# Mutations in a nanobody designed against a Novosphingobium DUF600 family protein

The starting design was a 120-residue nanobody (VHH) modelled against a DUF600 family protein from Novosphingobium. All structures were computer-generated, and effects on binding were predicted from them rather than measured.

Target sequence: MGSSDSADRQSNYRRIVDIIDEFVESDGKIFSYCMADDGFVSIAVYSEEGDHILRHDMLDKLSDPVLDAWYAEPKGKRWEYFELIINDADFTFDFTYPGEFDPDEGWSDRETRLLEKNLGRKPVDYGSAEGWVYPE

Starting nanobody sequence: QVQLQESGGGSVQAGGSLRLSCVASGSTLSNSYVDWYRQAPGKQRELVAGIIGRGLTIYGDFVKGRFTISRDNAKNTVYLQMDSLKPEDTAVYYCAAGPLGSGSSGEIYWGHGTQVTVSS

Predicted starting complex, target first:
Amino acid sequence: MGSSDSADRQSNYRRIVDIIDEFVESDGKIFSYCMADDGFVSIAVYSEEGDHILRHDMLDKLSDPVLDAWYAEPKGKRWEYFELIINDADFTFDFTYPGEFDPDEGWSDRETRLLEKNLGRKPVDYGSAEGWVYPE
Amino acid sequence: QVQLQESGGGSVQAGGSLRLSCVASGSTLSNSYVDWYRQAPGKQRELVAGIIGRGLTIYGDFVKGRFTISRDNAKNTVYLQMDSLKPEDTAVYYCAAGPLGSGSSGEIYWGHGTQVTVSS
């Protein structure tokens, strides 16, 4: 049970990294925040672009891989969200589980805090014609 | 242009009820998380309620069953029903939603806020 299931689980997360590497071209760090629940996923992918951050729309490419990884975890041991840093050839996942986060922090505040934690306070380019969004 | 607009705030006596609305224009809320926050003068912003997906919800500890968040996708609106209001619920209430937009966009948006005042 453990080692075979563990190898299958690890390949699910490698698949997520491989997809991001394929579709996001950046010389800097890449940060991804993914939240999942039964039948739901929220996906943010950001790349560090020197003095600003670029957000990538990866929902269509990552929804199934992220949900597959989440469902592959044993019931009762599924993460609430993960933070993923990709830096050159290395990557690191940091999983947060139910009971390990501030229940009084809303999801919008959580995403902002994690972005600033991982990539710092920089203007964000969301790819809109309205330009960059500056941190307060 | 994506915008969020709150409405439904006002003044009410303790024990009363109010229903706040958060309406999005320029994007749909159906695939977004939507949070309600509040901020009283001199205090930090705090979570009131949030909703995602098919109706998975979270509530701030102080709510204690008094408030209910809900979503009407046909009207692109999220509601906060506030019952059994107390003077300490007096604050400006904000909705925030994200990610909103299409294509490469996925920005988090904040409304302008609506004042709720509860008198004893």

Numbering runs sequentially along each chain rather than by an antibody scheme. Residues belong to the nanobody unless assigned to the target.

The nanobody sat against target residues 104–111, a loop leading into a helix. Tyr33, Asp35, Ile52 and Ile58 surrounded target Trp107, and Tyr33 hydrogen-bonded to target Glu111. In the framework, Tyr37 and Leu47 lay along this segment, and Arg45 formed a salt bridge with target Asp109. CDR3 reached target Arg55 and Tyr126. Each design was compared with the template, the best sequence up to that point, initially the starting design.

## Glutamine in place of Glu107

With glutamine in place of Glu107, predicted binding improved. Both side chains rested against target Tyr126, so contacts did not explain the gain. Removing a negative charge near target Glu130 may have eased repulsion. This design became the template.

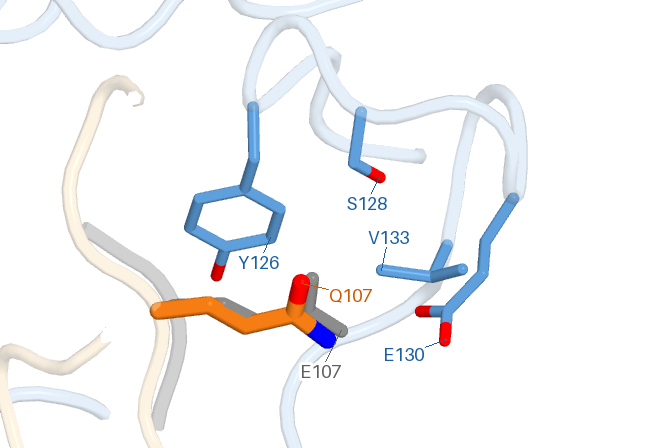
Glutamine in place of Glu107 near target Tyr126 and Glu130, with the old side chain gray, the new one orange and target residues blue. Each close-up shows one of several predicted models, with close polar atoms joined by dashes; some don't hold up in repeat predictions, and the text doesn't count them.

## Asparagine in place of Ile58 and arginine in place of Gly101

Asparagine at 58 and arginine at 101 together greatly helped predicted binding. Asn58 kept the isoleucine's contact with target Trp107 and added a hydrogen bond to the backbone of target Pro103. Gly101 had made no stable contact, whereas Arg101 formed salt bridges with target Asp57 and Asp60 and lay against target Leu59. Elsewhere, Ile52 gained contact with target Met35, and Ser104 with target Tyr126. Either mutation could have contributed, and both entered the template.

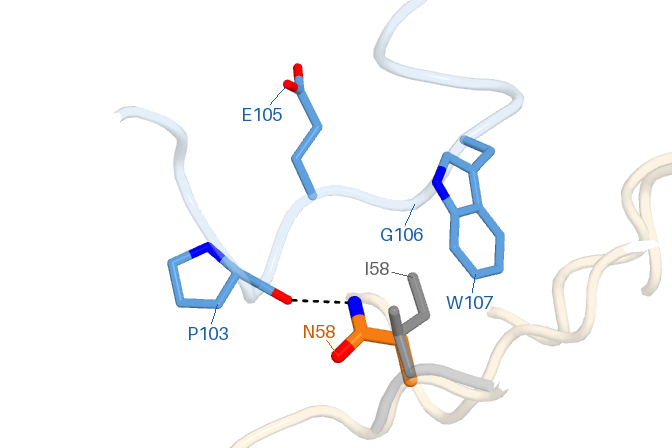
Asparagine in place of Ile58, with target Pro103 and Trp107.

## Tryptophan in place of Tyr59 and glutamate in place of Pro99

The complex bearing Trp59 and Glu99 was predicted to be much looser than the template's. Position 59 stayed peripheral. Pro99 had leaned on target Arg55, while Glu99 formed a salt bridge there and hydrogen-bonded to target Ser42. However, Asn58 lost its bond to target Pro103, and Arg101 its bridge to target Asp60. These losses may have outweighed the additions, and neither mutation was kept.

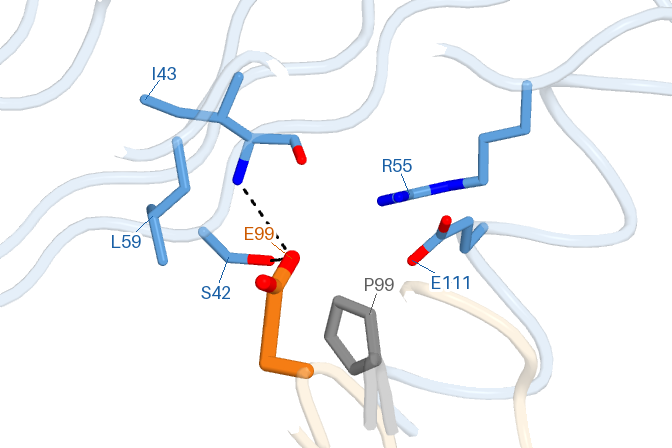
Glutamate in place of Pro99, with target Ser42 and Arg55.

## Tyrosine in place of Gly53, asparagine in place of Ala97 and tryptophan in place of Gly106

For the variant with Tyr53, Asn97 and Trp106, predicted binding deteriorated sharply, and no reliable binding mode emerged. Gly53 and Ala97 had only grazed the target, but the backbone of Gly106 had hydrogen-bonded to target Arg55. Every replacement added bulk, so crowding was plausible, although its source was unresolved. The template was retained.

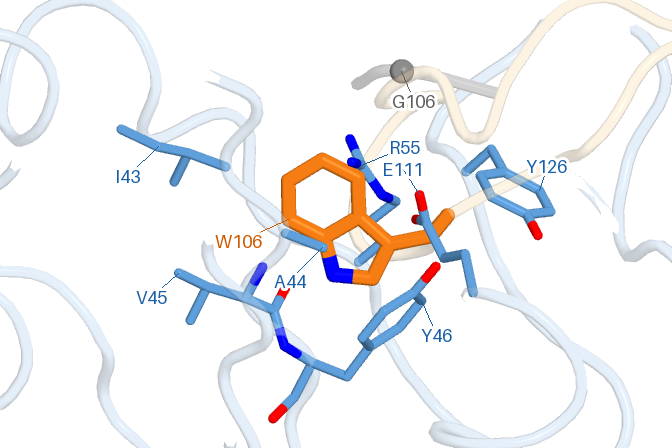
Tryptophan in place of Gly106, overlaid on the template's pose near target Arg55 and Tyr126.

## Glycine in place of Ser105 and aspartate in place of Gln107

Glycine at 105 with aspartate at 107 severely hurt predicted binding, leaving the nanobody's placement uncertain. Ser105 had tied CDR3 to target Arg55 and Tyr126 through side-chain and backbone hydrogen bonds. Glycine lacks the hydroxyl, and aspartate returned a negative charge to the position beside target Tyr126. Either could have been responsible, and both were discarded.

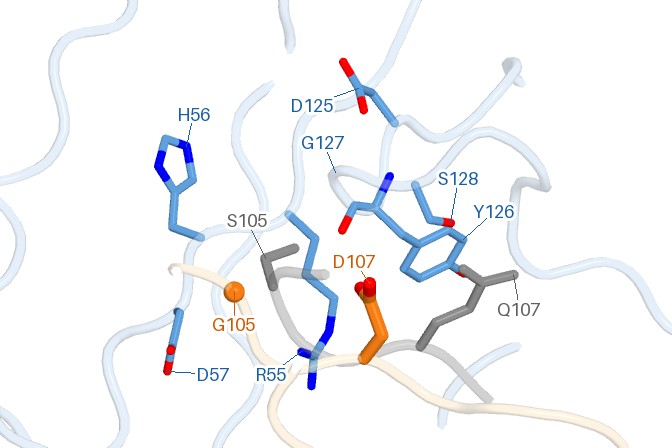
Glycine in place of Ser105 and aspartate in place of Gln107, with target Arg55 and Tyr126.

## Phenylalanine in place of Tyr33 and valine in place of Ile108

The complex with Phe33 and Val108 was expected to be looser than the template's. Phe33 still met target Trp107 but lost contact with target Ser108 and the hydrogen bond to target Glu111. The shorter Val108 no longer reached that glutamate either. New hydrogen bonds from Tyr37 apparently did not compensate, and the template stood.

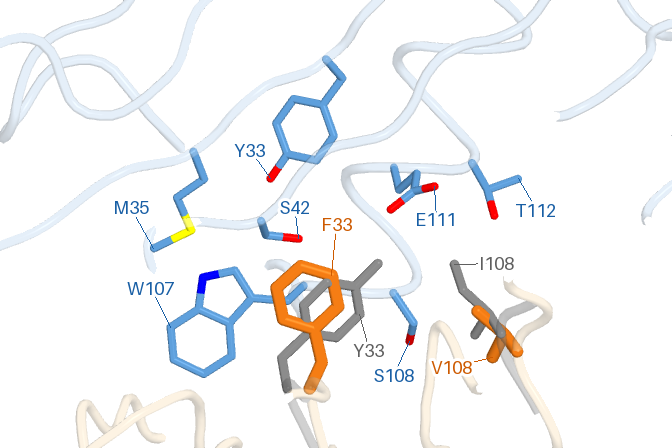
Phenylalanine in place of Tyr33 and valine in place of Ile108, with target Trp107, Ser108 and Glu111.

## Tryptophan in place of Gly103

With tryptophan in place of Gly103, predicted binding weakened. Like the glycine, it only skirted target Gly127 and Ser128, while Ser105 lost contact with target His56. The large ring may have disturbed CDR3 without finding a surface to cover. It was not adopted.

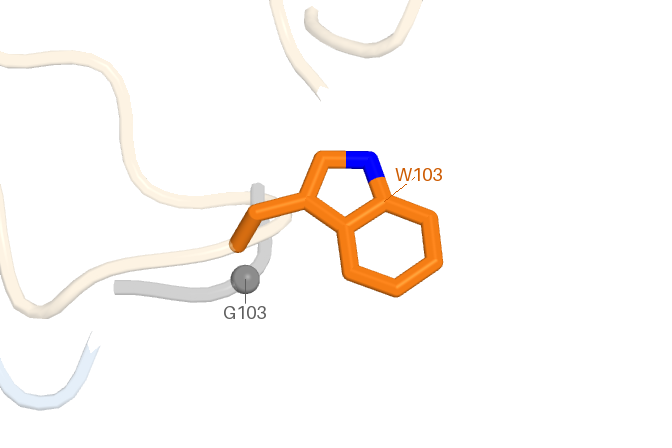
Tryptophan in place of Gly103, with no target residue near enough to be drawn.

## Phenylalanine in place of Tyr33

Phenylalanine at 33, evaluated alone, hurt predicted binding. The ring still lay against target Trp107 and Ser108, but without a hydroxyl it could not hydrogen-bond to target Glu111. That bond therefore appeared useful in this template, which kept its tyrosine.

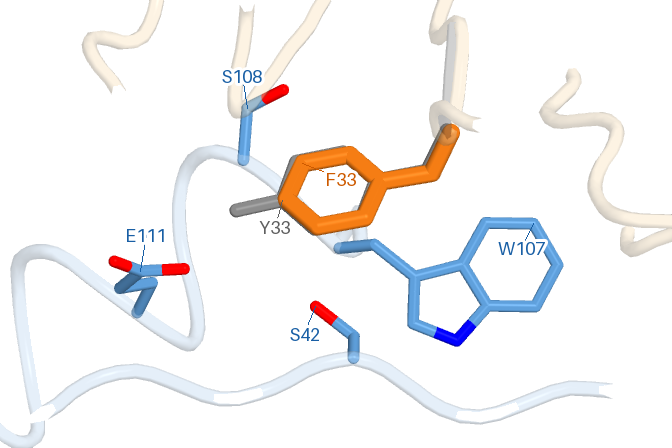
Phenylalanine in place of Tyr33, with target Trp107, Ser108 and Glu111.

## Histidine in place of Tyr59

The complex bearing His59 was predicted to be about as tight as the template's. Both rings made only marginal contact with target Pro103 and Asp104, so little changed at the interface. Tyr59 was retained.

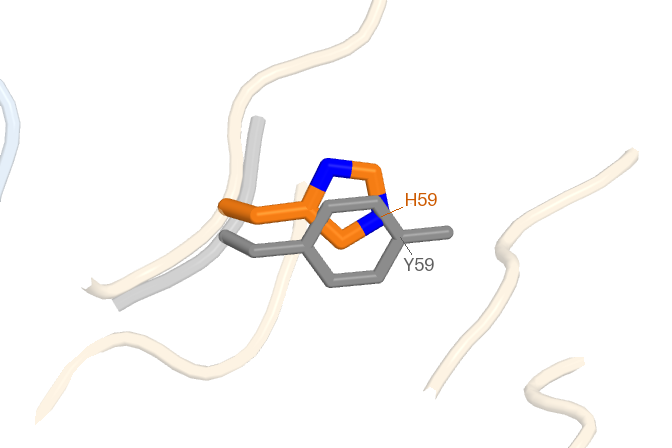
Histidine in place of Tyr59, with no target residue within drawing distance.

## Aspartate in place of Asn58

For the Asp58 variant, predicted binding fell steeply, and the complex could not be modelled with confidence. Asn58 had contacted target Trp107 and hydrogen-bonded to the backbone of target Pro103. Aspartate is similar in size but cannot donate that bond, and it probably faced repulsion from target Asp104 and Glu105. Asn58 stayed.

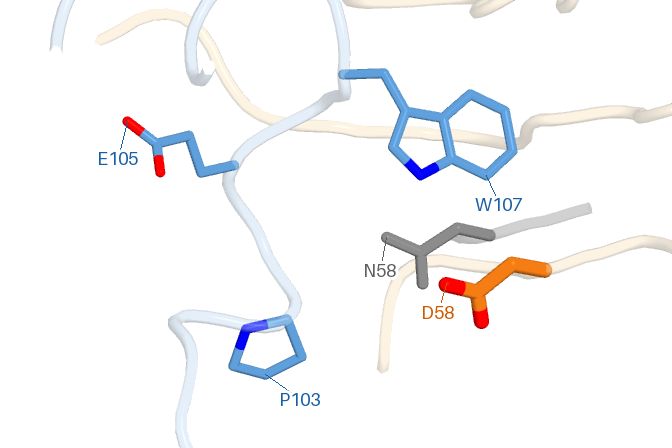
Aspartate in place of Asn58, with target Pro103, Glu105 and Trp107.

## Leucine in place of Ile52 and tryptophan in place of Tyr59

Leucine at 52 with tryptophan at 59 greatly hurt predicted binding. Leu52 preserved contact with target Phe40 and Trp107 but not Met35, Trp59 remained marginal, and Ser105 lost target His56. These modest changes did not explain so large a decline. Trp59 had appeared in an earlier, much weaker prediction but was never tested alone. Neither mutation was carried forward.

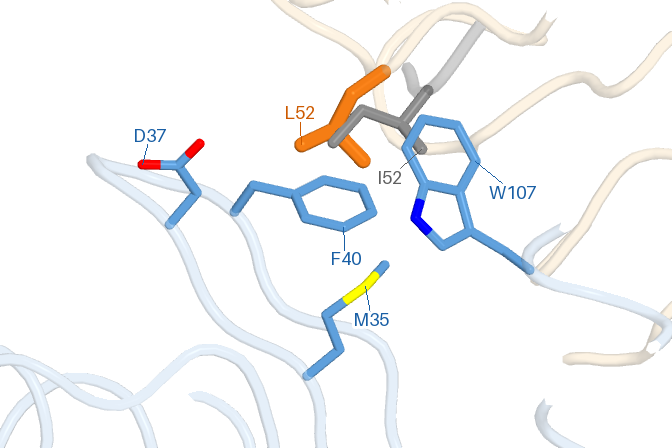
Leucine in place of Ile52, with target Met35, Phe40 and Trp107.

## Phenylalanine in place of Gln107

The complex with Phe107 was expected to be far looser than the template's. The ring extended the glutamine's contact with target Tyr126 to target Ser128 and Glu130. However, Ser104 lost target Tyr126, and Ser105 lost its hydrogen bonds to target Arg55. The added bulk seemingly displaced these neighbors, and Gln107 was kept.

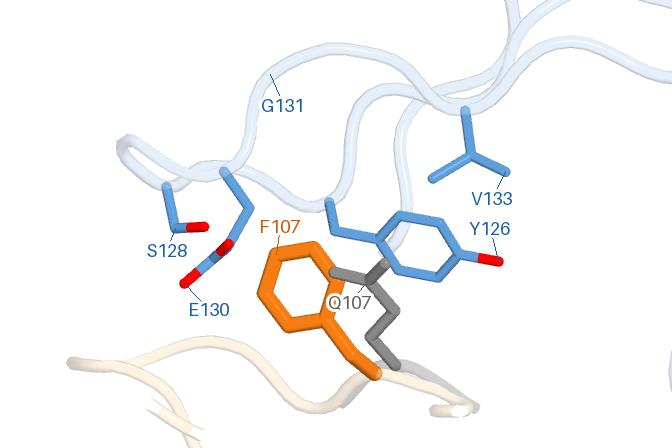
Phenylalanine in place of Gln107, with target Tyr126, Ser128 and Glu130.

## Histidine in place of Tyr33 and threonine in place of Ser104

For the variant with His33 and Thr104, predicted binding deteriorated greatly. His33 touched target Met35 and Trp107 but lost the tyrosine's interactions with target Ser108 and Glu111. Thr104 gave up the serine's contact with target Tyr126, and Arg101 lost its bridge to target Asp60. Both CDR1 and CDR3 were affected, so the cause could not be assigned. The template was unchanged.

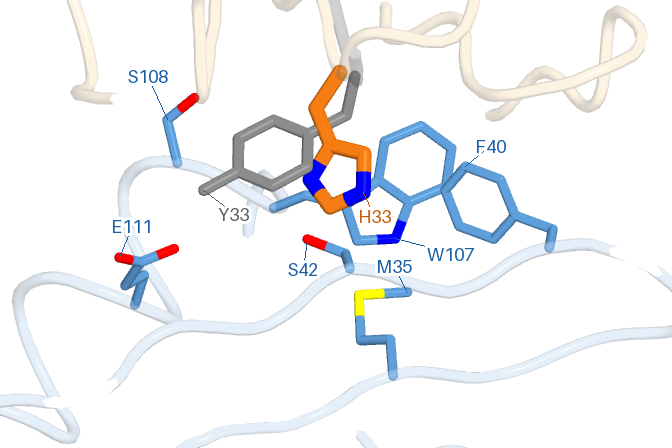
Histidine in place of Tyr33, with target Met35, Trp107 and Glu111.

## Phenylalanine in place of Tyr33, leucine in place of Ile52 and serine in place of Arg54

Phe33, Leu52 and Ser54 in combination helped predicted binding. Phe33 again lacked the bond to target Glu111, but it contacted target Met35, which Leu52 had vacated. Arg54 had only brushed target Asp38 and Gly39, whereas the small Ser54 settled against target Asp37 and hydrogen-bonded to it. That bond or the rearranged hydrophobic contacts may have offset the missing hydroxyl at 33. All three mutations entered the template.

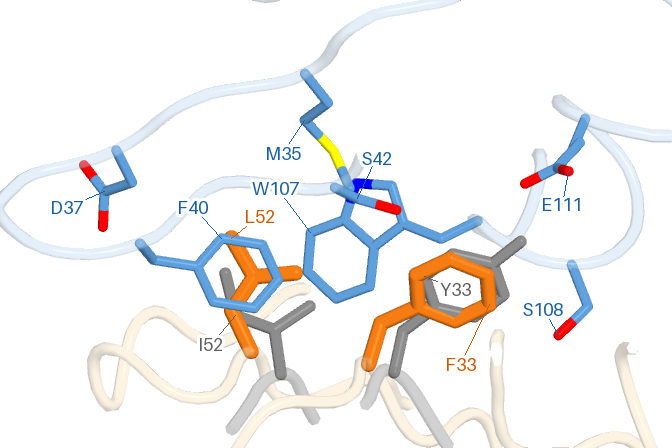
Phenylalanine in place of Tyr33 and leucine in place of Ile52, with target Met35, Phe40 and Trp107.

## Glycine in place of Ser32 and aspartate in place of Ser105

The complex bearing Gly32 and Asp105 was predicted to be much looser than the template's. Position 32 remained at the fringe of target Phe40. Asp105 lost the serine's hydrogen bonds to target Arg55 and Tyr126, and neighboring CDR3 contacts also lapsed. A carboxylate near target Asp57 was a plausible cause, though it was not isolated. Both mutations were dropped.

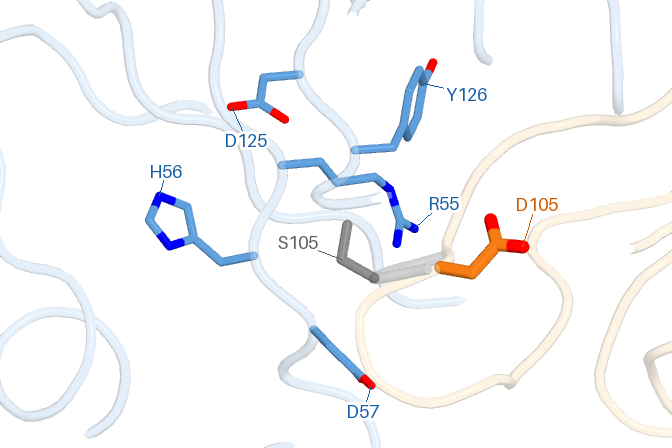
Aspartate in place of Ser105, with target Arg55, Asp57 and Tyr126.

## The best design and what the predictions favored

The best design carried Phe33, Leu52, Ser54, Asn58, Arg101 and Gln107. Its interface was modelled with confidence, and its predicted binding far exceeded that of the starting design.

Final nanobody sequence: QVQLQESGGGSVQAGGSLRLSCVASGSTLSNSFVDWYRQAPGKQRELVAGILGSGLTNYGDFVKGRFTISRDNAKNTVYLQMDSLKPEDTAVYYCAAGPLRSGSSGQIYWGHGTQVTVSS

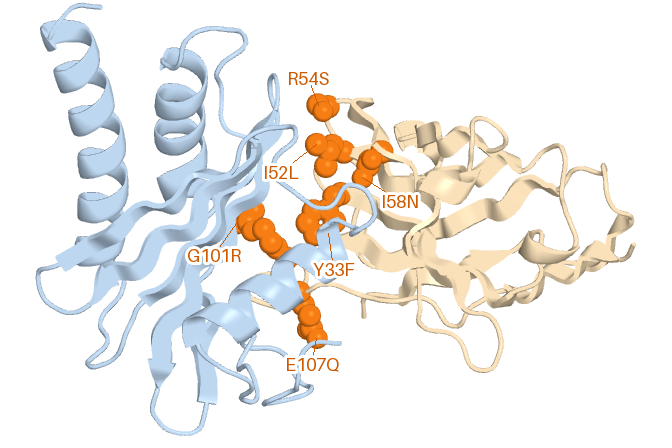
The final complex, with the target pale blue, the nanobody pale orange and side chains differing from the start as orange spheres.

The predictions favored an aromatic ring at 33 and an aliphatic side chain at 52 against target Met35, Phe40 and Trp107. Phenylalanine at 33 was preferred to tyrosine only when accompanied by Leu52 and Ser54. Asp35, Tyr37 and Arg45, never varied, held target residues 106–109.

Around this core, the favored designs met acidic surfaces with hydrogen-bond donors or positive charge: serine at 54 for target Asp37, asparagine at 58 for the target's Pro103 loop, and arginine at 101 for target Asp57 and Asp60. In CDR3, they kept small residues at 103–106, notably Ser105 against target Arg55 and Tyr126, followed by neutral, polar Gln107.

The predictions argued against an acid at 58 or 107 and a bulky ring at 103 or 107. Less conclusively, because they occurred only in combinations, Trp59, Glu99, Trp106 and replacements of Ser105 were also disfavored. Added contacts did not improve predicted binding when they came at the cost of the hydrogen bonds holding CDR3 to the target.